A binder at this site must lay helices against a surface made mostly of β-strands, where greasy side chains sit among polar and charged ones. Burying the former can favor binding, while burying the latter without partners has a cost. The target is holo-[acyl-carrier-protein] synthase from Azoarcus sp., and the binder is a 69-residue miniprotein that meets it with its first and third helices. All structures and binding effects here are computed, and none is measured.

Target sequence: MIHGIGTDIVHIARIRTSLERHGERFAERILAESEREAWRASRDPARFLAKRFAAKEAFGKALGTGVAVPATLHAVAVDHDALGKPLYRYGDGLQTYLDDRRLNAHLSLTDENDYVVAFAVIETR

Starting binder: SDEDDAGLSPEERAKKPRRNHFQLHNEIIEALRQGKTLDEIRAMVNNSKYPKLIKKLMRKLLDFLRSLQ

The predicted pose of the binder on its target:
Amino acid sequence: MIHGIGTDIVHIARIRTSLERHGERFAERILAESEREAWRASRDPARFLAKRFAAKEAFGKALGTGVAVPATLHAVAVDHDALGKPLYRYGDGLQTYLDDRRLNAHLSLTDENDYVVAFAVIETR
Amino acid sequence: SDEDDAGLSPEERAKKPRRNHFQLHNEIIEALRQGKTLDEIRAMVNNSKYPKLIKKLMRKLLDFLRSLQ
């Protein structure tokens, strides 16, 4: 049963401008601790951040809380499975919140020219 | 860098694509709540007056929803 759906579109150049202006602190506001090493190794830091930001915004919309406690920017992370497919990971508090409500989230990320698009679907098991 | 000063303020540029996206997104959510099928919702999207990019993105959303079955 679908609990909620969230979508978000992020202009990569806006992220690039913010990174140029504010440096690594801007990235640290968006990235969970688990994501920071991969970001530093990324060939396209702005696109990487745009994907993570879009995914987390989409998640908050699908959950119905927005990006706010319990689904803060640092509580939501993006990881990949063995085939490279993106998926959500959660801090302990958010994981417990989702488990208590029997919620599962699905993520789709794509690029369209200068934009990143994220789709999040949350369903009840 | 196109400092995003092509006649629009930063707020206006940020709002334009997001407004159209939110409008069609909400229509899709409402149709799902009304029990419409994914095929019915796809026809609604195809027949809408939204820009081609927004319709393309919402069709991708519908493909994603189908893949979760």

Every mutation is in the binder, and each variant is made from and compared with the best design so far.

Does Leu61→Ile compromise binding relative to the starting design? Yes, binding is predicted to weaken. Leu61, in the third helix, rests against the target's Ile5, Thr7 and Phe119, whereas the variant cannot be placed reliably. Isoleucine is equally greasy but branches closer to the backbone, which may suit the helix or the available space less well. Leucine stays.

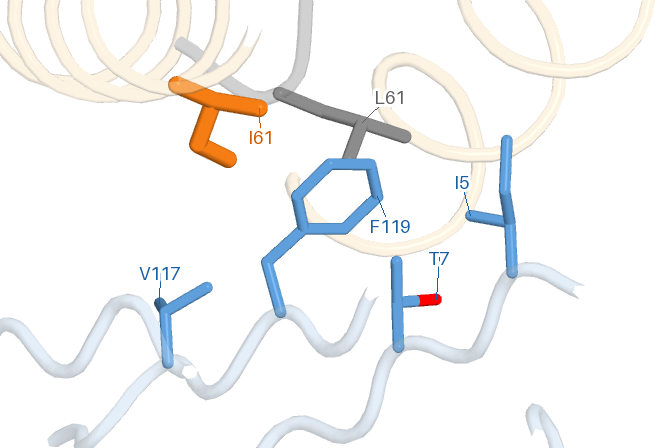
Leu61→Ile beside the target's Ile5, Thr7, Val117 and Phe119, with the old side chain gray, the new one orange and target residues blue. Dashes in these pictures mark polar contacts in a single prediction; a bond that most other predictions lack is treated as absent in the text.

Suppose Pro17→Ala and Phe64→Met are introduced together. What happens to binding? Predicted binding stays put, and neither is kept. In the first helix, Ala17 settles against the target's Tyr115, which proline only grazes. In the third, Met64 retains phenylalanine's contacts with the target's His106, Leu107, Ser108 and Val121 but loses Phe119. Gains and losses may cancel.

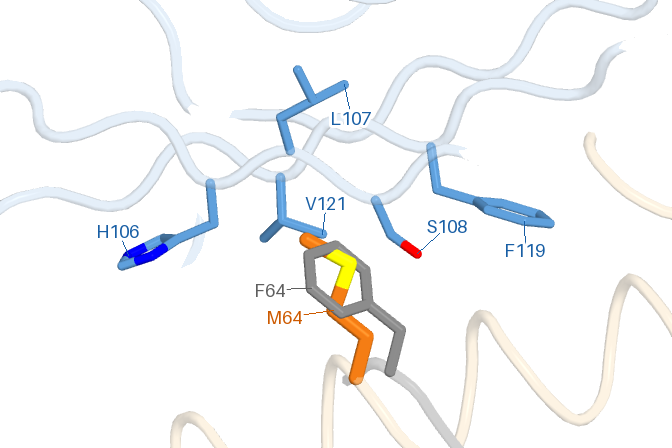
Phe64→Met with the target's His106, Leu107, Ser108, Phe119 and Val121.

Is there reason to worry about Leu68→Ala? Yes, binding is expected to worsen. Leu68, near the end of the third helix, covers the target's His106 and Val121. Alanine's methyl group is probably too short to do so, and the variant has no dependable binding position. It is discarded.

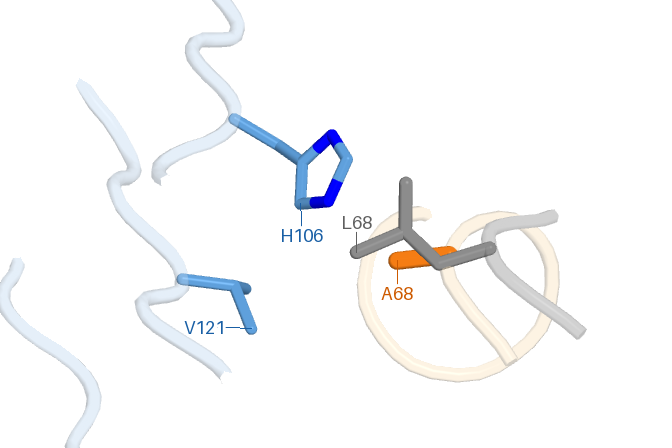
Leu68→Ala with the target's His106 and Val121.

If Phe22→Glu, His25→Trp and Leu61→Val were adopted, would they be worth keeping? No, modelled binding declines. In the first helix, Phe22 originally leans on the target's Lys61, while His25 lies over the target's Ile5, Gly6 and Thr7 and hydrogen-bonds to the last. The variant's placement is uncertain. Valine shares isoleucine's early branch, but the new charge or bulky tryptophan could also be responsible.

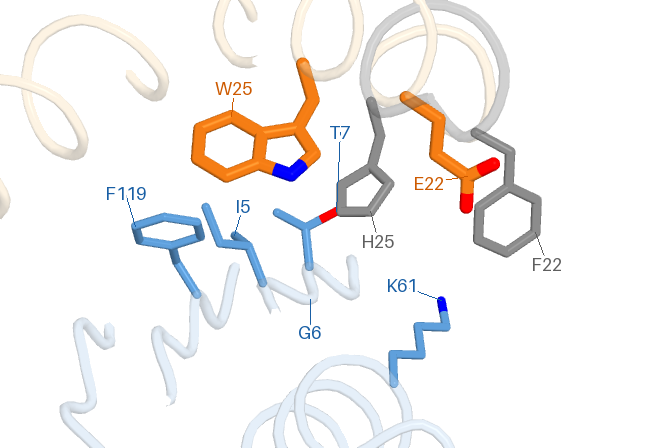
His25→Trp and Phe22→Glu with the target's Ile5, Gly6, Thr7, Lys61 and Phe119.

Is binding lost with Ala6→Glu and Leu57→Tyr? No, a gain is predicted, and both are carried forward. Position 6 lies in a loop and makes no lasting target contact with either side chain. In the third helix, Leu57 touches the target's Ile9 and Val117, while Tyr57 here touches only Val117. These contacts do not explain the gain, and neither mutation can claim it alone.

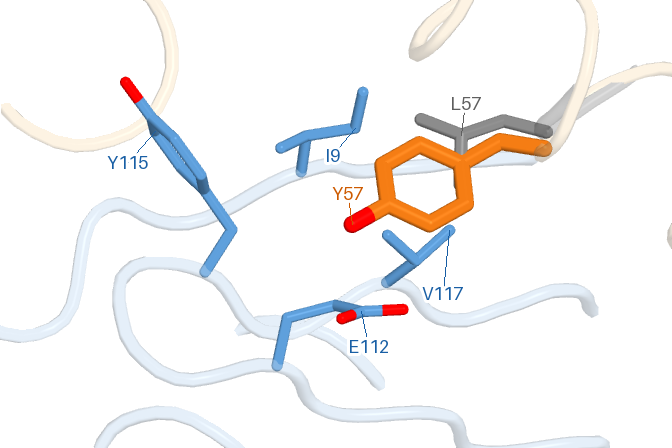
Leu57→Tyr with the target's Ile9, Glu112, Tyr115 and Val117.

Does the Pro17→Thr variant hold onto the target as well as before? Yes, and far better in the prediction, so it becomes the best design so far. Thr17 lies against the target's Tyr115, where proline has no lasting contact. Nearby, binder Ala14 reaches the target's His11, and binder His21 reaches Val117 and Phe119. Binder His25 gives up the target's Ile5 and Gly6 and its hydrogen bond to Thr7.

Replacing rigid proline may let the first helix settle differently. Touching Tyr115 is unlikely to be the whole explanation, since Ala17 does that too, in a variant with no net gain.

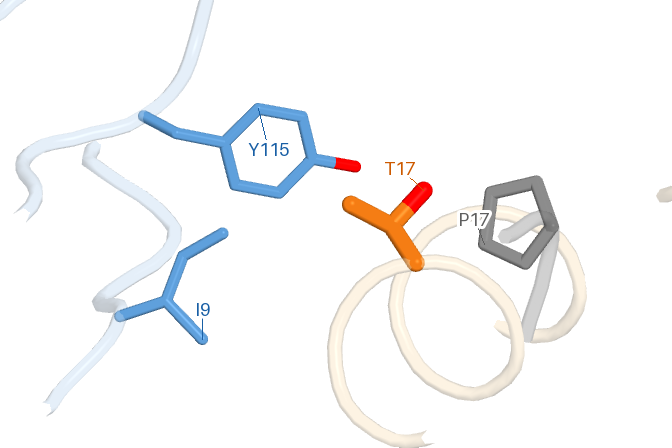
Pro17→Thr with the target's Ile9 and Tyr115, the old binder laid onto the new pose.

Does Glu40→Gln compromise binding relative to the best design so far? No, the two are predicted to match. Position 40 is in the second helix, and neither side chain engages the target, so removing the charge seems to matter little. This variant is set aside.

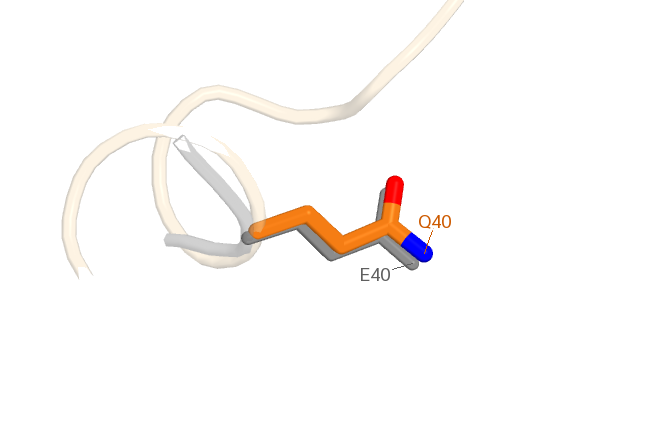
Glu40→Gln, with no target residue near enough to be drawn.

What happens to binding on introducing Ala14→Lys and Leu61→Thr? Computed binding decreases sharply, and both are dropped. Beforehand, Ala14 fits against the target's His11 and Leu61 against its Phe119; afterwards, no reliable arrangement emerges. Lysine may crowd a spot that accommodates a methyl group, while threonine brings both polarity and early branching to a greasy contact. Either could do the damage.

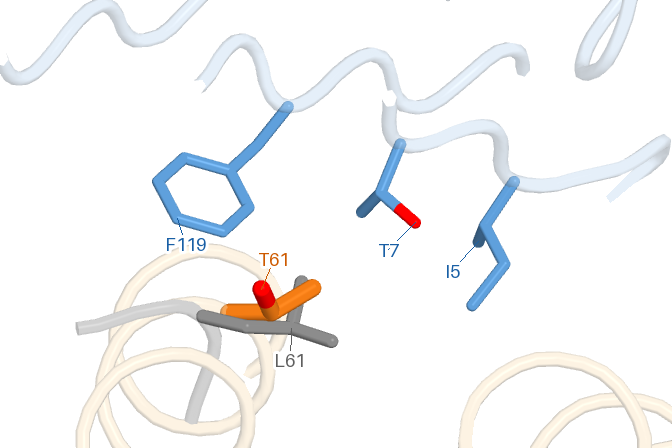
Leu61→Thr with the target's Ile5, Thr7 and Phe119.

Should Phe22→Tyr, Leu53→Phe and Leu61→Glu cause concern? Yes, binding is predicted to worsen, and they are rejected. Tyr22 keeps phenylalanine's current contacts with the target's Thr7 and Asp8, adds Ile9, and hydrogen-bonds to the target's Asp8 and Lys61. In the third helix, however, Phe53 loses leucine's contact with the target's Tyr115, and Glu61 puts a charge against its Phe119. Those costs plausibly outweigh the new hydrogen bonds.

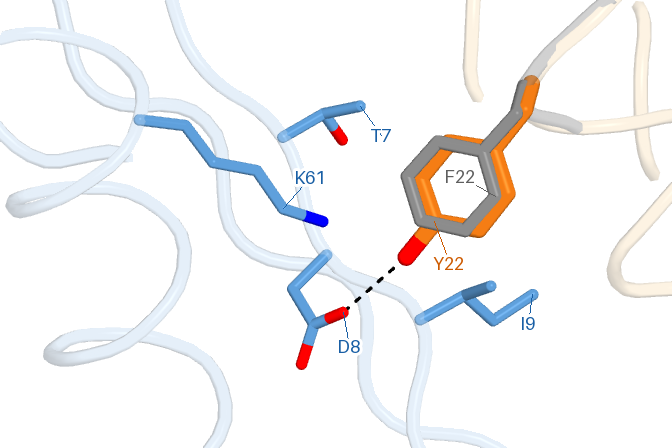
Phe22→Tyr with the target's Thr7, Asp8, Ile9 and Lys61.

Would Pro51→Thr be worth keeping for binding purposes? Not especially; expected binding barely changes, so proline remains. Unlike position 17, this loop position makes no sustained target contact before or after the proline is replaced.

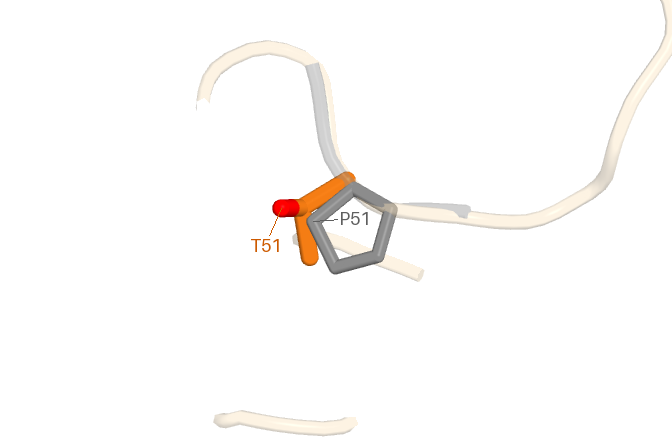
Pro51→Thr, with no target residue within drawing range.

Is binding lost with Leu32→Arg, Tyr57→Gln and Leu68→Tyr? Yes, modelled binding falls steeply, and none is retained. Tyr57 by now spans the target's Ile9, Thr110 and Val117, but glutamine keeps only Val117. Arg32, in the first helix, brings a charged side chain onto the target's Ile5, which leucine only brushes. Tyr68 preserves leucine's contacts with the target's His106 and Val121. Binder His21 also loses the target's Val117 and Phe119. Poorer coverage of the greasy surface around Val117 is a plausible cause, though the mutations cannot be separated.

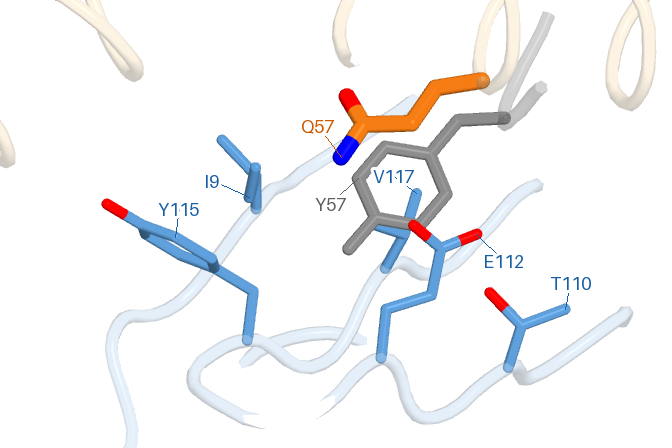
Tyr57→Gln with the target's Ile9, Thr110, Glu112, Tyr115 and Val117.

Does the Ile54→Val variant still hold the target as well? Yes, about as well by prediction. Although position 54 belongs to the third helix, neither side chain consistently touches the target, so trimming one carbon seems harmless. With nothing gained, isoleucine stays.

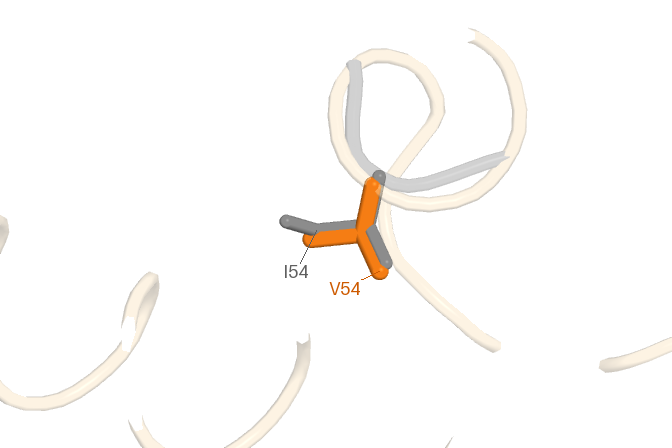
Ile54→Val, with no target residue close enough to show.

Do Thr17→Val, Phe22→Asn and Met58→Tyr compromise binding? Yes, the predicted loss is large, and they are discarded. Val17 keeps threonine's contact with the target's Tyr115 and adds Ile9, but Asn22 abandons the target's Thr7 and Asp8. In the third helix, Tyr58 trades methionine's contact with the target's Phe119 for a hydrogen bond to Thr7. Binder His21 likewise moves from the target's Val117 and Phe119 toward Thr7 and Asp8. The added polar contacts seem a poor exchange for hydrophobic burial, though no single mutation can be blamed.

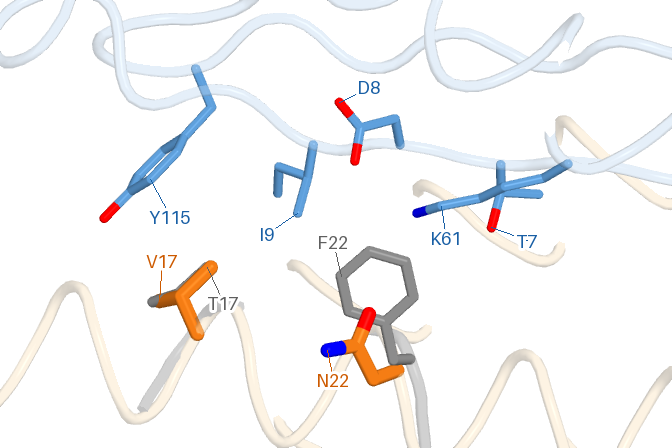
Thr17→Val and Phe22→Asn with the target's Thr7, Asp8, Ile9, Lys61 and Tyr115.

Suppose Asp5→Leu, His25→Phe and Glu40→Gln come in together. What happens to binding? Predicted binding increases, and all three are carried forward. His25 touches only the target's Thr7 at this stage, whereas Phe25 spreads across Ile5, Gly6, Thr7 and Phe119. A nonpolar ring should suit this patch, since glycine leaves room between greasy neighbors. Binder Phe22 loses the target's Asp8, and binder Leu65 loses its Ile5.

Loop position 5 and position 40 stay clear of the target, and Glu40→Gln alone makes little difference. Phe25 is therefore the likeliest contributor, but it is never tested by itself.

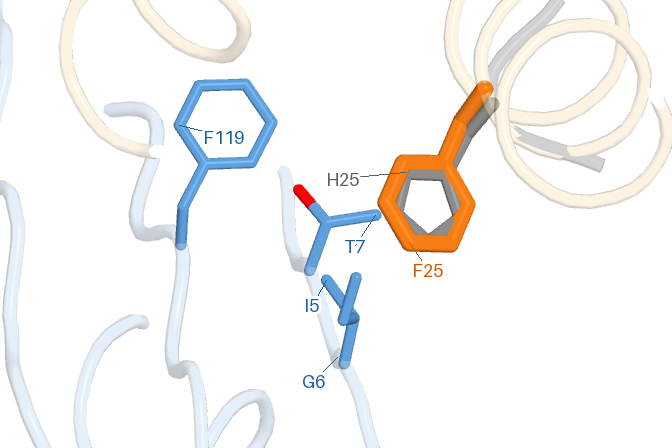
His25→Phe with the target's Ile5, Gly6, Thr7 and Phe119.

Is Phe22→His anything to worry about? No, it seems to leave computed binding alone. Both rings rest on the target's Thr7, suggesting that this contact tolerates a more polar ring. Phenylalanine is retained.

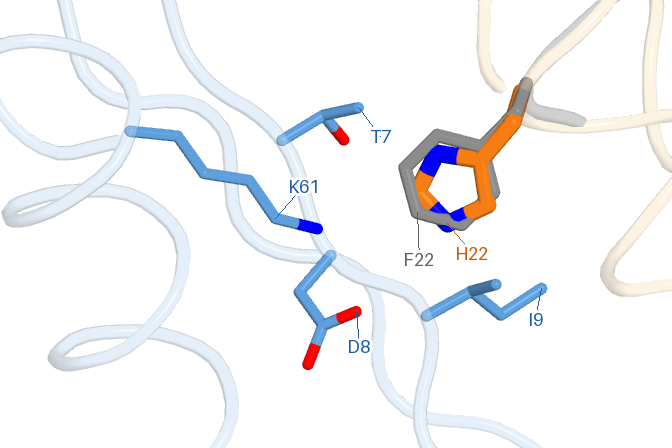
Phe22→His with the target's Thr7, Asp8, Ile9 and Lys61.

If Leu61→Ile, Leu65→Asn and Leu68→Ala were adopted, would they be worth keeping? No, predicted binding declines severely, and the variant finds no trustworthy placement. Along the third helix, Leu61 meets the target's Phe119, Leu65 skims its Ile5 and Val121, and Leu68 covers its His106 and Val121. The mutations at 61 and 68 are each unfavorable alone in the starting design, and polar asparagine probably disrupts this hydrophobic stripe further.

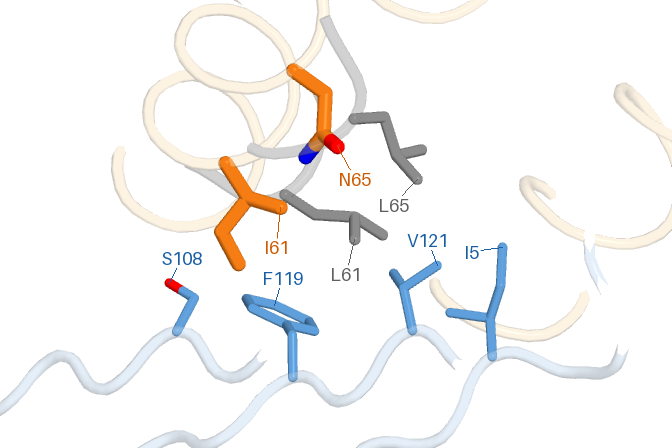
Leu65→Asn and Leu61→Ile with the target's Ile5, Ser108, Phe119 and Val121, the variant laid onto the earlier design's pose.

The best design overall carries Asp5→Leu, Ala6→Glu, Pro17→Thr, His25→Phe, Glu40→Gln and Leu57→Tyr. It is predicted to bind far better than the starting design, with a confidently modelled interface.

Final binder: SDEDLEGLSPEERAKKTRRNHFQLFNEIIEALRQGKTLDQIRAMVNNSKYPKLIKKYMRKLLDFLRSLQ

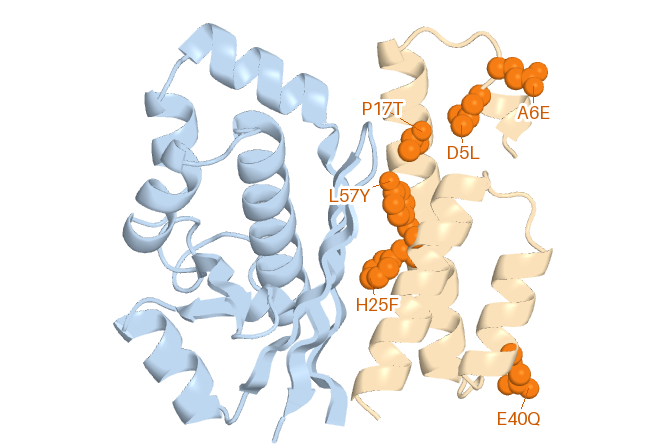
The whole final complex, with the target pale blue, the binder pale orange and side chains that differ from the start as orange spheres.

The predictions favor a binder that covers the target's hydrophobic strand residues, Ile5, Ile9, Val117, Phe119 and Val121. On the binder's third helix, that means leucine at 61 and 68, supported by Leu53, Tyr57, Met58 and Phe64. On its first helix, it means threonine in place of proline at 17, beside the target's Tyr115, and probably phenylalanine at 25, over the target's Gly6. Binder position 22 accepts phenylalanine or histidine.

Polar partners complete the modelled interface, although no variant mutates them. Binder Arg18 and Lys56 form salt bridges with the target's Asp8 and Glu112, respectively, and binder His21 hydrogen-bonds to the target's Thr7 while covering Ile9, Val117 and Phe119.

The predictions argue most directly against isoleucine at binder position 61 and alanine at 68. Combined mutations also caution against other early-branching or charged side chains at 61, and against trading hydrophobic coverage for hydrogen bonds. The substitutions tried alone at binder positions 40, 51 and 54, which make no steady target contact, offer little either way.